A tyrosine on a loop marked this site, beside a short strand and with a helical methionine nearby. It belonged to the target, a CDI immunity protein domain-containing protein from Eubacteriales.

Target sequence: MARTFRIEEEELLSIAHFPVKALFDMVPDSCFKSTIKYISNNSGFGENYGACVFWNDLDDYDKQNTPFYDGAEFGLHNGDEVIISTKELLYYLNLICKKYCEDHPEDNVEIMKYIDDFKIINKLC

The starting design was a 91-residue, three-helix minibinder: RRRRFSRRIRRRSRRINFLAEENAIEEFLKRLKKRLASENKLSKRDIDFYLDVAEDLLEEAIEGEDEFVTDEDAATIREIISILRELKRQR

Predicted structure:
């Protein structure tokens, strides 16, 4: 039985970050590794009621109409949205990946590789 | 399932990777039901958001637009809606 929530309200770095919680909570275990793999290469993901979008996910038209931002935008179907920095995103990745690997220890090496890849591509420690 | 995702994704998110799995939200709602049975610690924002999601999903099932929502799933969704509405009233 998978966890109900991947992020608890009290673990949020800001009250404005609810879209981050909501989106990651809805990622099923069957898609978790692929989701982390996408993020590790600064690629976003989408599901029924929300999406995570990096600047480089935008097409040329959207890039012309959107100021550059560091990190990713997390947006929900109801219009609630927030941009978090790459450093803030790393915090959430470490949080959710630690919990996932507690439940799925066989995936630890793969998940830790993706986190390292994310750090490398984004020049974070 | 792809058709459902594309209708709900904003234009600027079109180039992202869509999760391939068919019943992500139904799986989440089943996990939510289990948590609600054992403890009742949802934030107001959790309650409001998941009520909106569950009501929208039920409406799609009634209209026949989501072929992946079974009668059993619809019953589970209705039960979750009832619980979330009661929690909202208590707040």
């Amino acid at each position: 039985m998978a966890r109900t929530f991947r992020i608890e309200e009290e673990e949020l770095l800001s009250i404005a970050h609810f879209p981050v919680k909501a989106l990651f909570d809805m990622v099923p275990d069957s898609c978790f590794k692929s989701t982390i793999k996408y993020i590790s290469n600064n690629s976003g993901f989408g599901e029924n009621y929300g999406a995570c979008v990096f600047w480089n996910d935008l097409d040329d038209y959207d890039k012309q109409n959107t100021p550059f931002y560091d990190g990713a935008e997390f947006g929900l179907h109801n219009g609630d949205e927030v941009i978090i920095s790459t450093k803030e995103l790393l915090y959430y990745l470490n949080l959710i990946c630690k919990k996932y690997c507690e439940d799925h220890p066989e995936d630890n090496v793969e998940i830790m590789k993706y986190i390292d890849d994310f750090k490398i591509i984004n020049k974070l420690c | 399932r792809r058709r459902r995702f594309s209708r709900r994704i904003r234009r600027r998110s079109r180039r992202i990777n869509f999760l391939a799995e068919e019943n992500a939200i139904e799986e989440f709602l089943k996990r939510l039901k289990k948590r609600l049975a054992s403890e009742n610690k949802l934030s107001k924002r959790d309650i409001d958001f998941y009520l909106d999601v569950a009501e929208d999903l039920l409406e799609e099932a009634i209209e026949g637009e989501d072929e992946f929502v079974t009668d059993e799933d619809a019953a589970t969704i209705r039960e979750i809606i009832s619980i979330l509405r009661e929690l909202k009233r208590q707040r």

Every structure and every verdict on binding here came from computation, not from experiment. Each trial modified the reference, meaning the best design so far. Residues are the binder's unless marked as the target's.

## Trial 1: positions 28 and 49

Together, F28→V and F49→V were predicted to be highly damaging. F28 had rested against target D25 and M26, and F49 against target F18, A22, M26 and L76. In a shifted pose, V28 met target Y49 and V49 kept only target F18. Valine was probably too short to cover this largely hydrophobic patch.

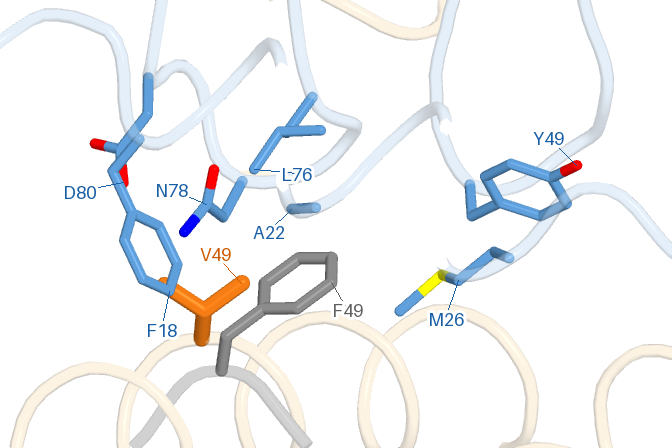
F49→V near target F18, A22, M26 and L76, with the old side chain gray, the new one orange and target residues blue. Each close-up shows one of several predicted models, with close polar atoms joined by dashes; the text follows the consensus of the predictions, so the two can differ.

## Trial 2: positions 10, 24 and 57

With R10→S, A24→K and L57→D, the design was expected to be a weaker binder. K24 lost alanine's contact with target P28, while position 10 stayed free and position 57 still only grazed target Y49. Placing charges beside these rings may have been unfavorable.

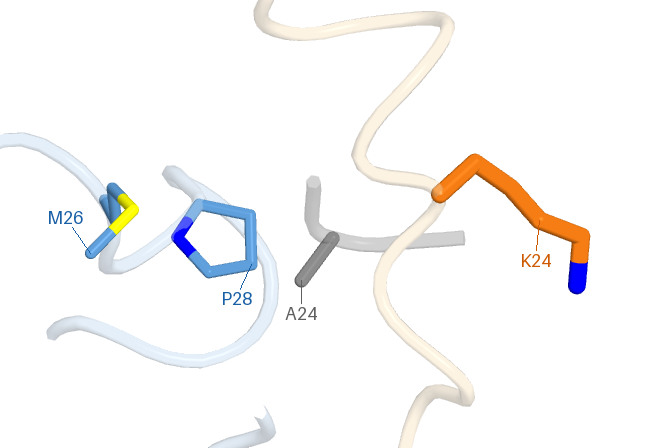
A24→K beside target M26 and P28.

## Trial 3: positions 4 and 53

R4→T with V53→K gave what was expected to be a much weaker binder. Position 4 made no lasting contact either way. K53 touched target Y49 as valine had, but D56 stopped leaning on that ring, suggesting that lysine disturbed the local packing.

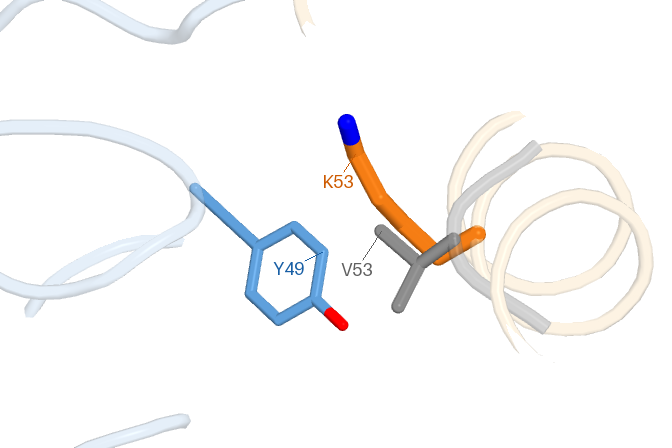
V53→K beside target Y49.

## Trial 4: positions 19, 28 and 35

Combining L19→F, F28→L and R35→S was predicted to be severely damaging. F19 lost a backbone hydrogen bond to target G46, L28 left target D25 and M26, and S35 gave up the salt bridge to target E8. Any of these losses could have contributed.

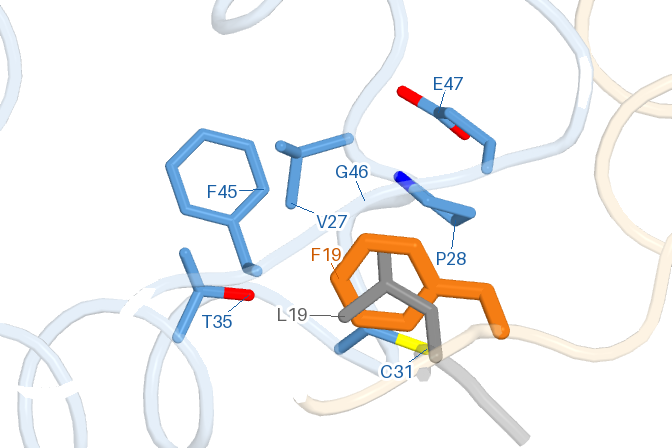
L19→F among target V27, P28, C31 and G46.

## Trial 5: positions 12, 13 and 16

R12→V, S13→A and I16→T were predicted to be advantageous and entered the reference. The pose shifted: whereas R12 had paired with target E73, V12 settled among target G44, F45, A51, V53 and D57. A13 met target E47, and T16 hydrogen-bonded to the backbone of target G46, which isoleucine had not done. The new packing and bond plausibly outweighed the lost salt bridge.

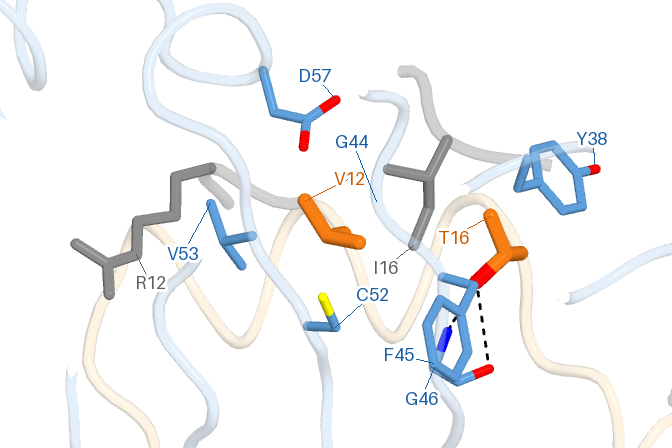
R12→V and I16→T near target F45, G46 and V53, with the old binder laid onto the new pose.

## Trial 6: position 16

On its own, T16→M was predicted to be damaging. Methionine still touched target Y38 but lost target F45 and the hydrogen bond to target G46. A compact, hydroxyl-bearing side chain seemed to suit this strand edge better.

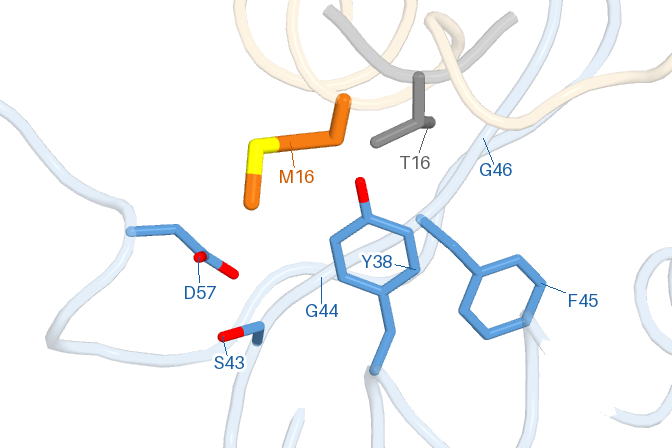
T16→M beside target Y38, F45 and G46.

## Trial 7: positions 49 and 57

A weaker binder was expected from F49→L with L57→K. L49 retained only target F18 from the ring's broad footprint, and K57 merely brushed target Y49, where leucine had rested. Both replacements apparently sacrificed hydrophobic contact.

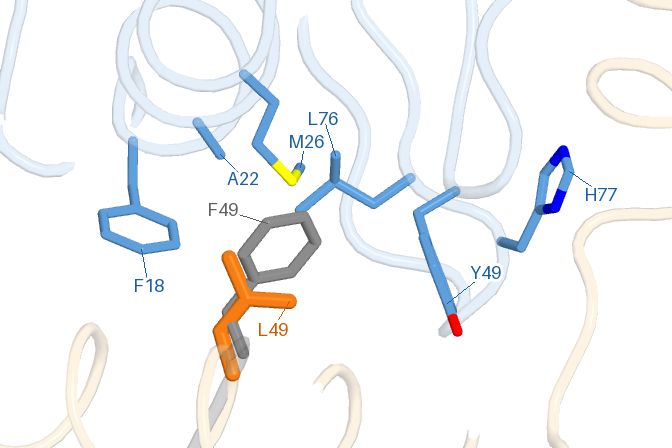
F49→L among target F18, A22, M26 and L76.

## Trial 8: position 5

F5→M was expected to make a stronger binder and was carried forward. Methionine kept target L76 and H77 but released target N48, Y49 and G50, while N17 gained a hydrogen bond to target N48. A flexible chain may have relieved crowding, though the contacts did not clearly explain the gain.

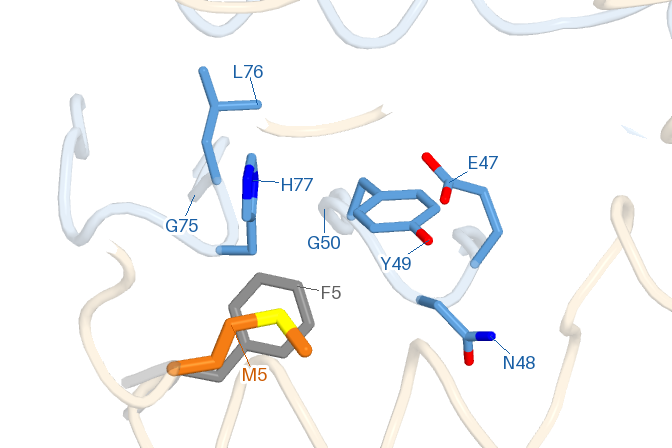
F5→M near target N48, L76 and H77.

## Trial 9: positions 11 and 28

The pair R11→H and F28→I was predicted to be very damaging. Histidine, shorter and mostly neutral, lost arginine's salt bridge to target D59 and its hydrogen bond to the backbone of target D57. I28 touched target P28 instead of target M26. The two effects could not be separated.

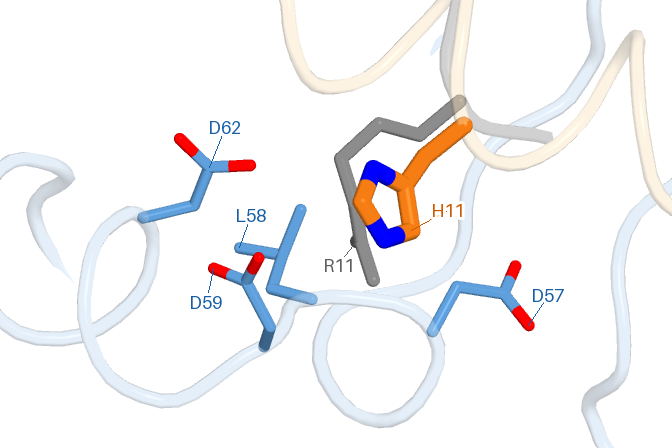
R11→H near target D57, D59 and D62.

## Trial 10: positions 19 and 28

The design carrying L19→R and F28→Q was expected to be a weaker binder. R19 formed a salt bridge with target E47 but left target Y49. Q28 hydrogen-bonded to that tyrosine and to the backbone of target M26, on which phenylalanine had lain. The polar bonds seemingly did not repay the lost nonpolar contact.

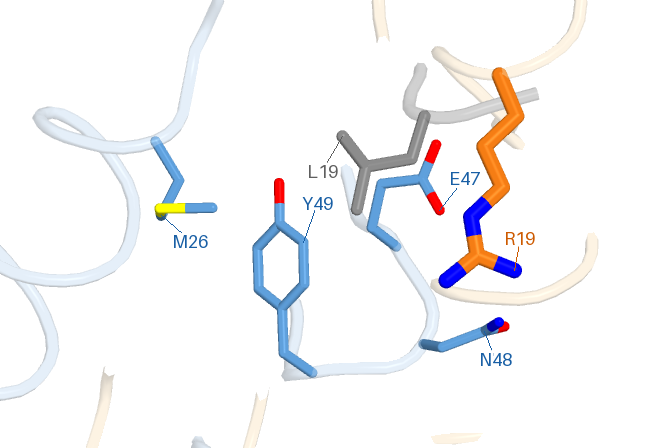
L19→R beside target E47 and Y49.

## Trial 11: position 56

D56→M was predicted to be damaging. Aspartate had both touched and hydrogen-bonded to target Y49, whereas methionine turned to target N48 and H77. This lone replacement suggested that the tyrosine benefited from a good hydrogen-bond acceptor here.

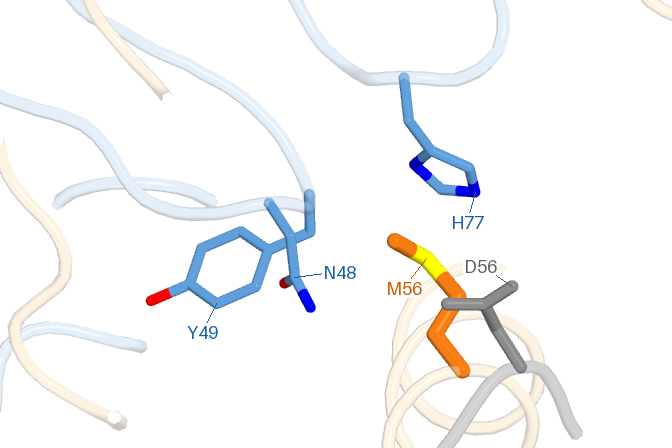
D56→M near target N48, Y49 and H77.

## Trial 12: positions 18, 34 and 49

A much weaker binder was expected from F18→Y, K34→L and F49→W. Y18 gained a hydrogen bond to target T35 but lost target M26, G46 and E47, and L34 largely withdrew from the target's N-terminus. W49 kept most of phenylalanine's neighbors but also lost target M26, a possible shared cause.

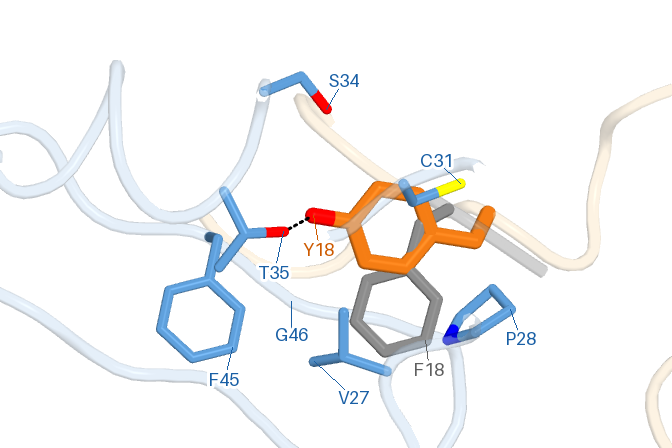
F18→Y among target V27, P28, C31 and T35.

## Trial 13: positions 9 and 34

I9→Q and K34→R were predicted to be advantageous, and both joined the reference. Glutamine preserved isoleucine's contact with target A51 and V53 while adding hydrogen bonds to target E73 and E81, so its amide probably suited this acidic rim. R34 exchanged contact with target M1 and T4 for a hydrogen bond to the backbone of target R3. Neither replacement could be credited alone.

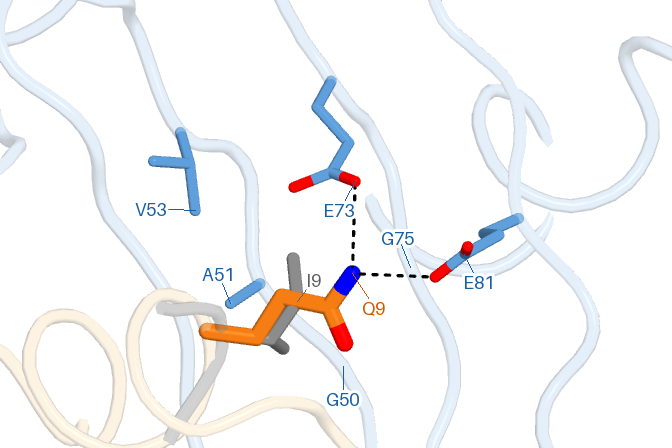
I9→Q among target A51, V53, E73 and E81.

## Trial 14: position 35

With R35→A, the design was expected to be a weaker binder. Alanine still touched target T4 and F5 but lacked the hydrogen bond to target T4 and the salt bridge to target E8. Arginine's charged tip therefore appeared to matter.

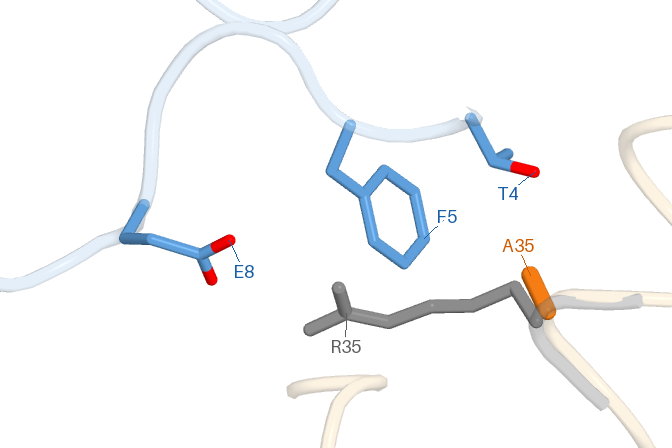
R35→A beside target T4, F5 and E8.

## Trial 15: position 8

R8→K was predicted to be tolerated, with about the same binding, and the reference kept arginine. Lysine lost target V53 but still touched target L58 and paired with target E73. Either positive side chain seemed adequate.

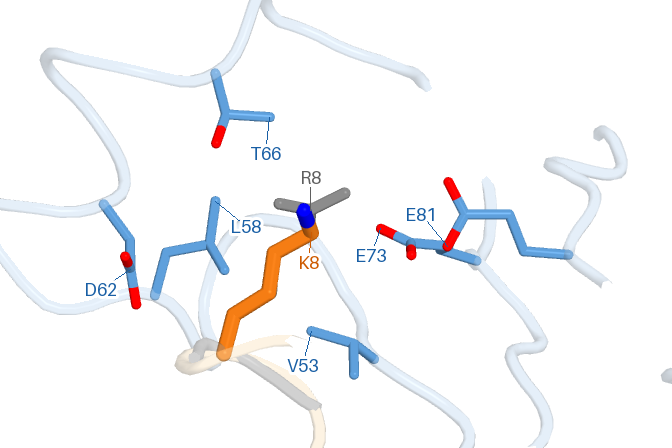
R8→K near target V53, L58 and E73.

## Trial 16: position 43

The replacement S43→L was predicted to be damaging. Leucine lay against target E9, F18 and K21 but forfeited serine's hydrogen bond to target E9, and R35 lost its salt bridge to target E8. Nonpolar bulk probably fitted this charged edge poorly.

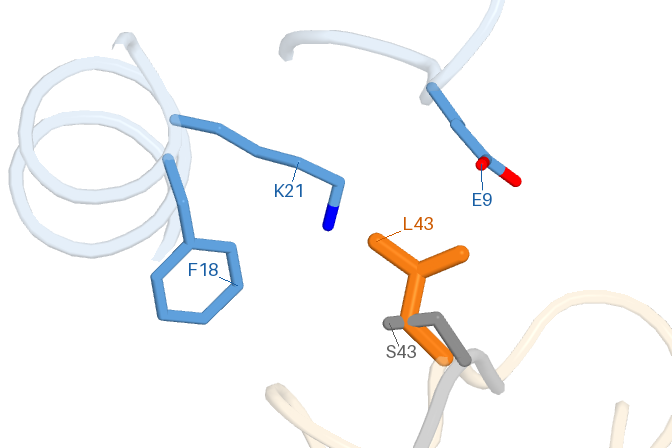
S43→L beside target E9, F18 and K21.

## Trial 17: positions 7 and 49

R7→K with F49→V was expected to yield a far weaker binder. K7 lost the salt bridges to target D59 and D62 despite keeping its charge. V49 held target F18 and M26 but no longer reached target A22, L76 or H77, echoing the shrunken footprint of trial 1.

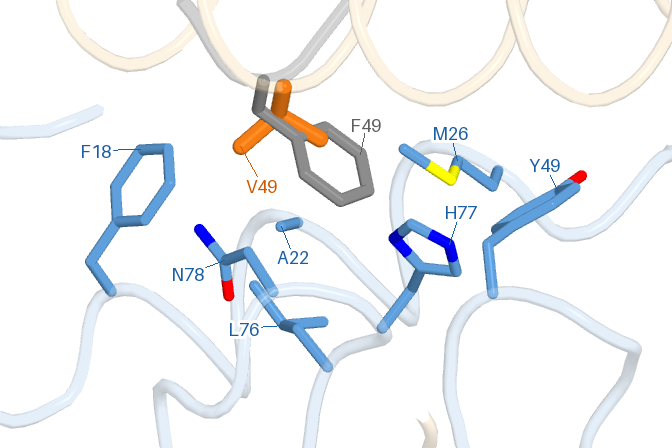
F49→V among target F18, A22, M26, L76 and H77.

## Trial 18: positions 31 and 45

Making R31→K and R45→Q together was predicted to be damaging. K31 found a salt bridge to target D29 but lost hydrogen bonds to the backbones of target T4, D25 and M26. Q45 kept target F18 while losing target E9 and I15. Arginine's reach and multiple hydrogen-bond donors were plausibly hard to replace.

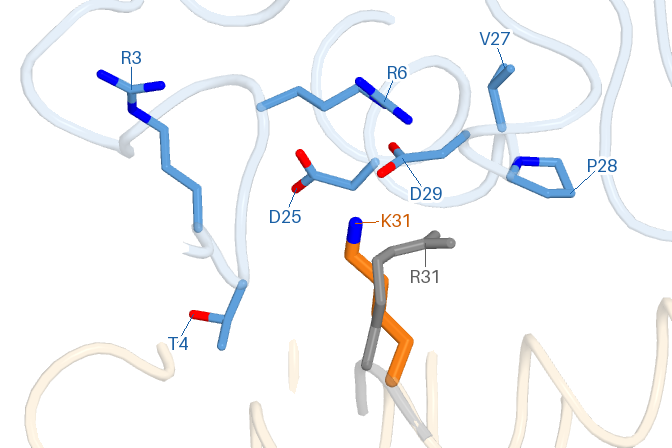
R31→K near target T4, R6, D25 and D29.

## Trial 19: positions 7, 16 and 57

R7→K, T16→E and L57→I were expected to produce a weaker binder. E16 kept threonine's neighbors and added a hydrogen bond to target Y38, while I57 stayed against target Y49. K7 again lost target D59 and D62, a possible cause that was never tested alone.

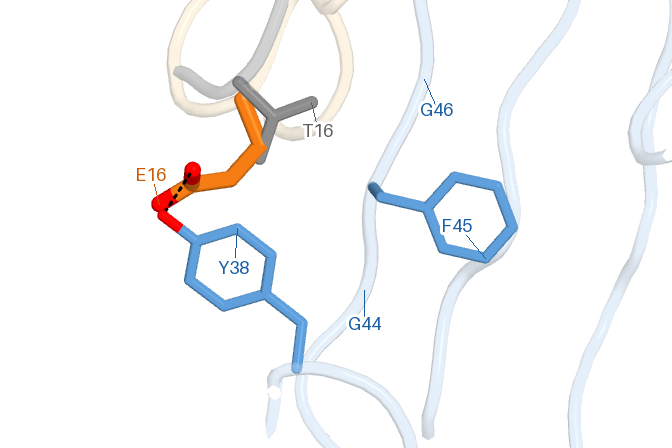
T16→E beside target Y38, F45 and G46.

## The resulting design

The best design came from trial 13 and was expected to be a much stronger binder than the start. It carried F5→M, I9→Q, R12→V, S13→A, I16→T and K34→R.

Final sequence: RRRRMSRRQRRVARRTNFLAEENAIEEFLKRLKRRLASENKLSKRDIDFYLDVAEDLLEEAIEGEDEFVTDEDAATIREIISILRELKRQR

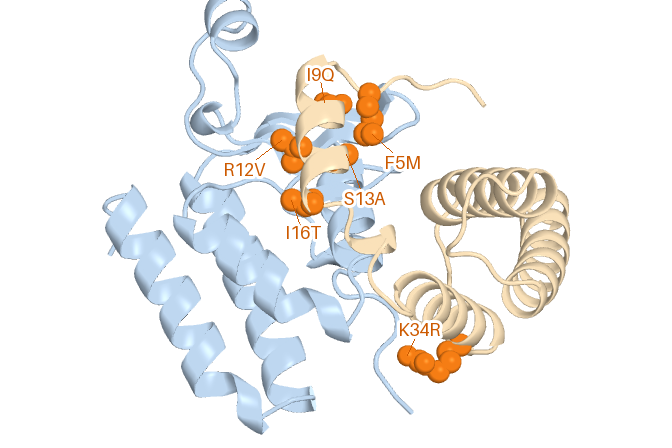
The whole final complex, with the target pale blue, the binder pale orange and side chains that differ from the start as orange spheres.

The predictions favored a hydrophobic center, with binder F18, F28 and F49 gathered around target M26, although these rings were only replaced alongside other residues. Around target Y49, they favored nonpolar L19, V53 and L57, plus a hydrogen bond from D56. Near target F45 and G46, compact V12 and T16 accompanied backbone pairing by N17 and F18, and beside target L76 and H77, methionine was preferred to phenylalanine at position 5.

At the polar rim, the favored designs set Q9 against target E73 and E81, small S43 against target E9, and either arginine or lysine at position 8. Arginines at 7, 11, 31, 34, 35 and 45 reached the target's carboxylates or backbone. The predictions argued against resizing the central rings, adding charge at the nonpolar positions around target Y49, shortening those arginines, and trading the hydrogen bonds at 16, 43 or 56 for nonpolar bulk.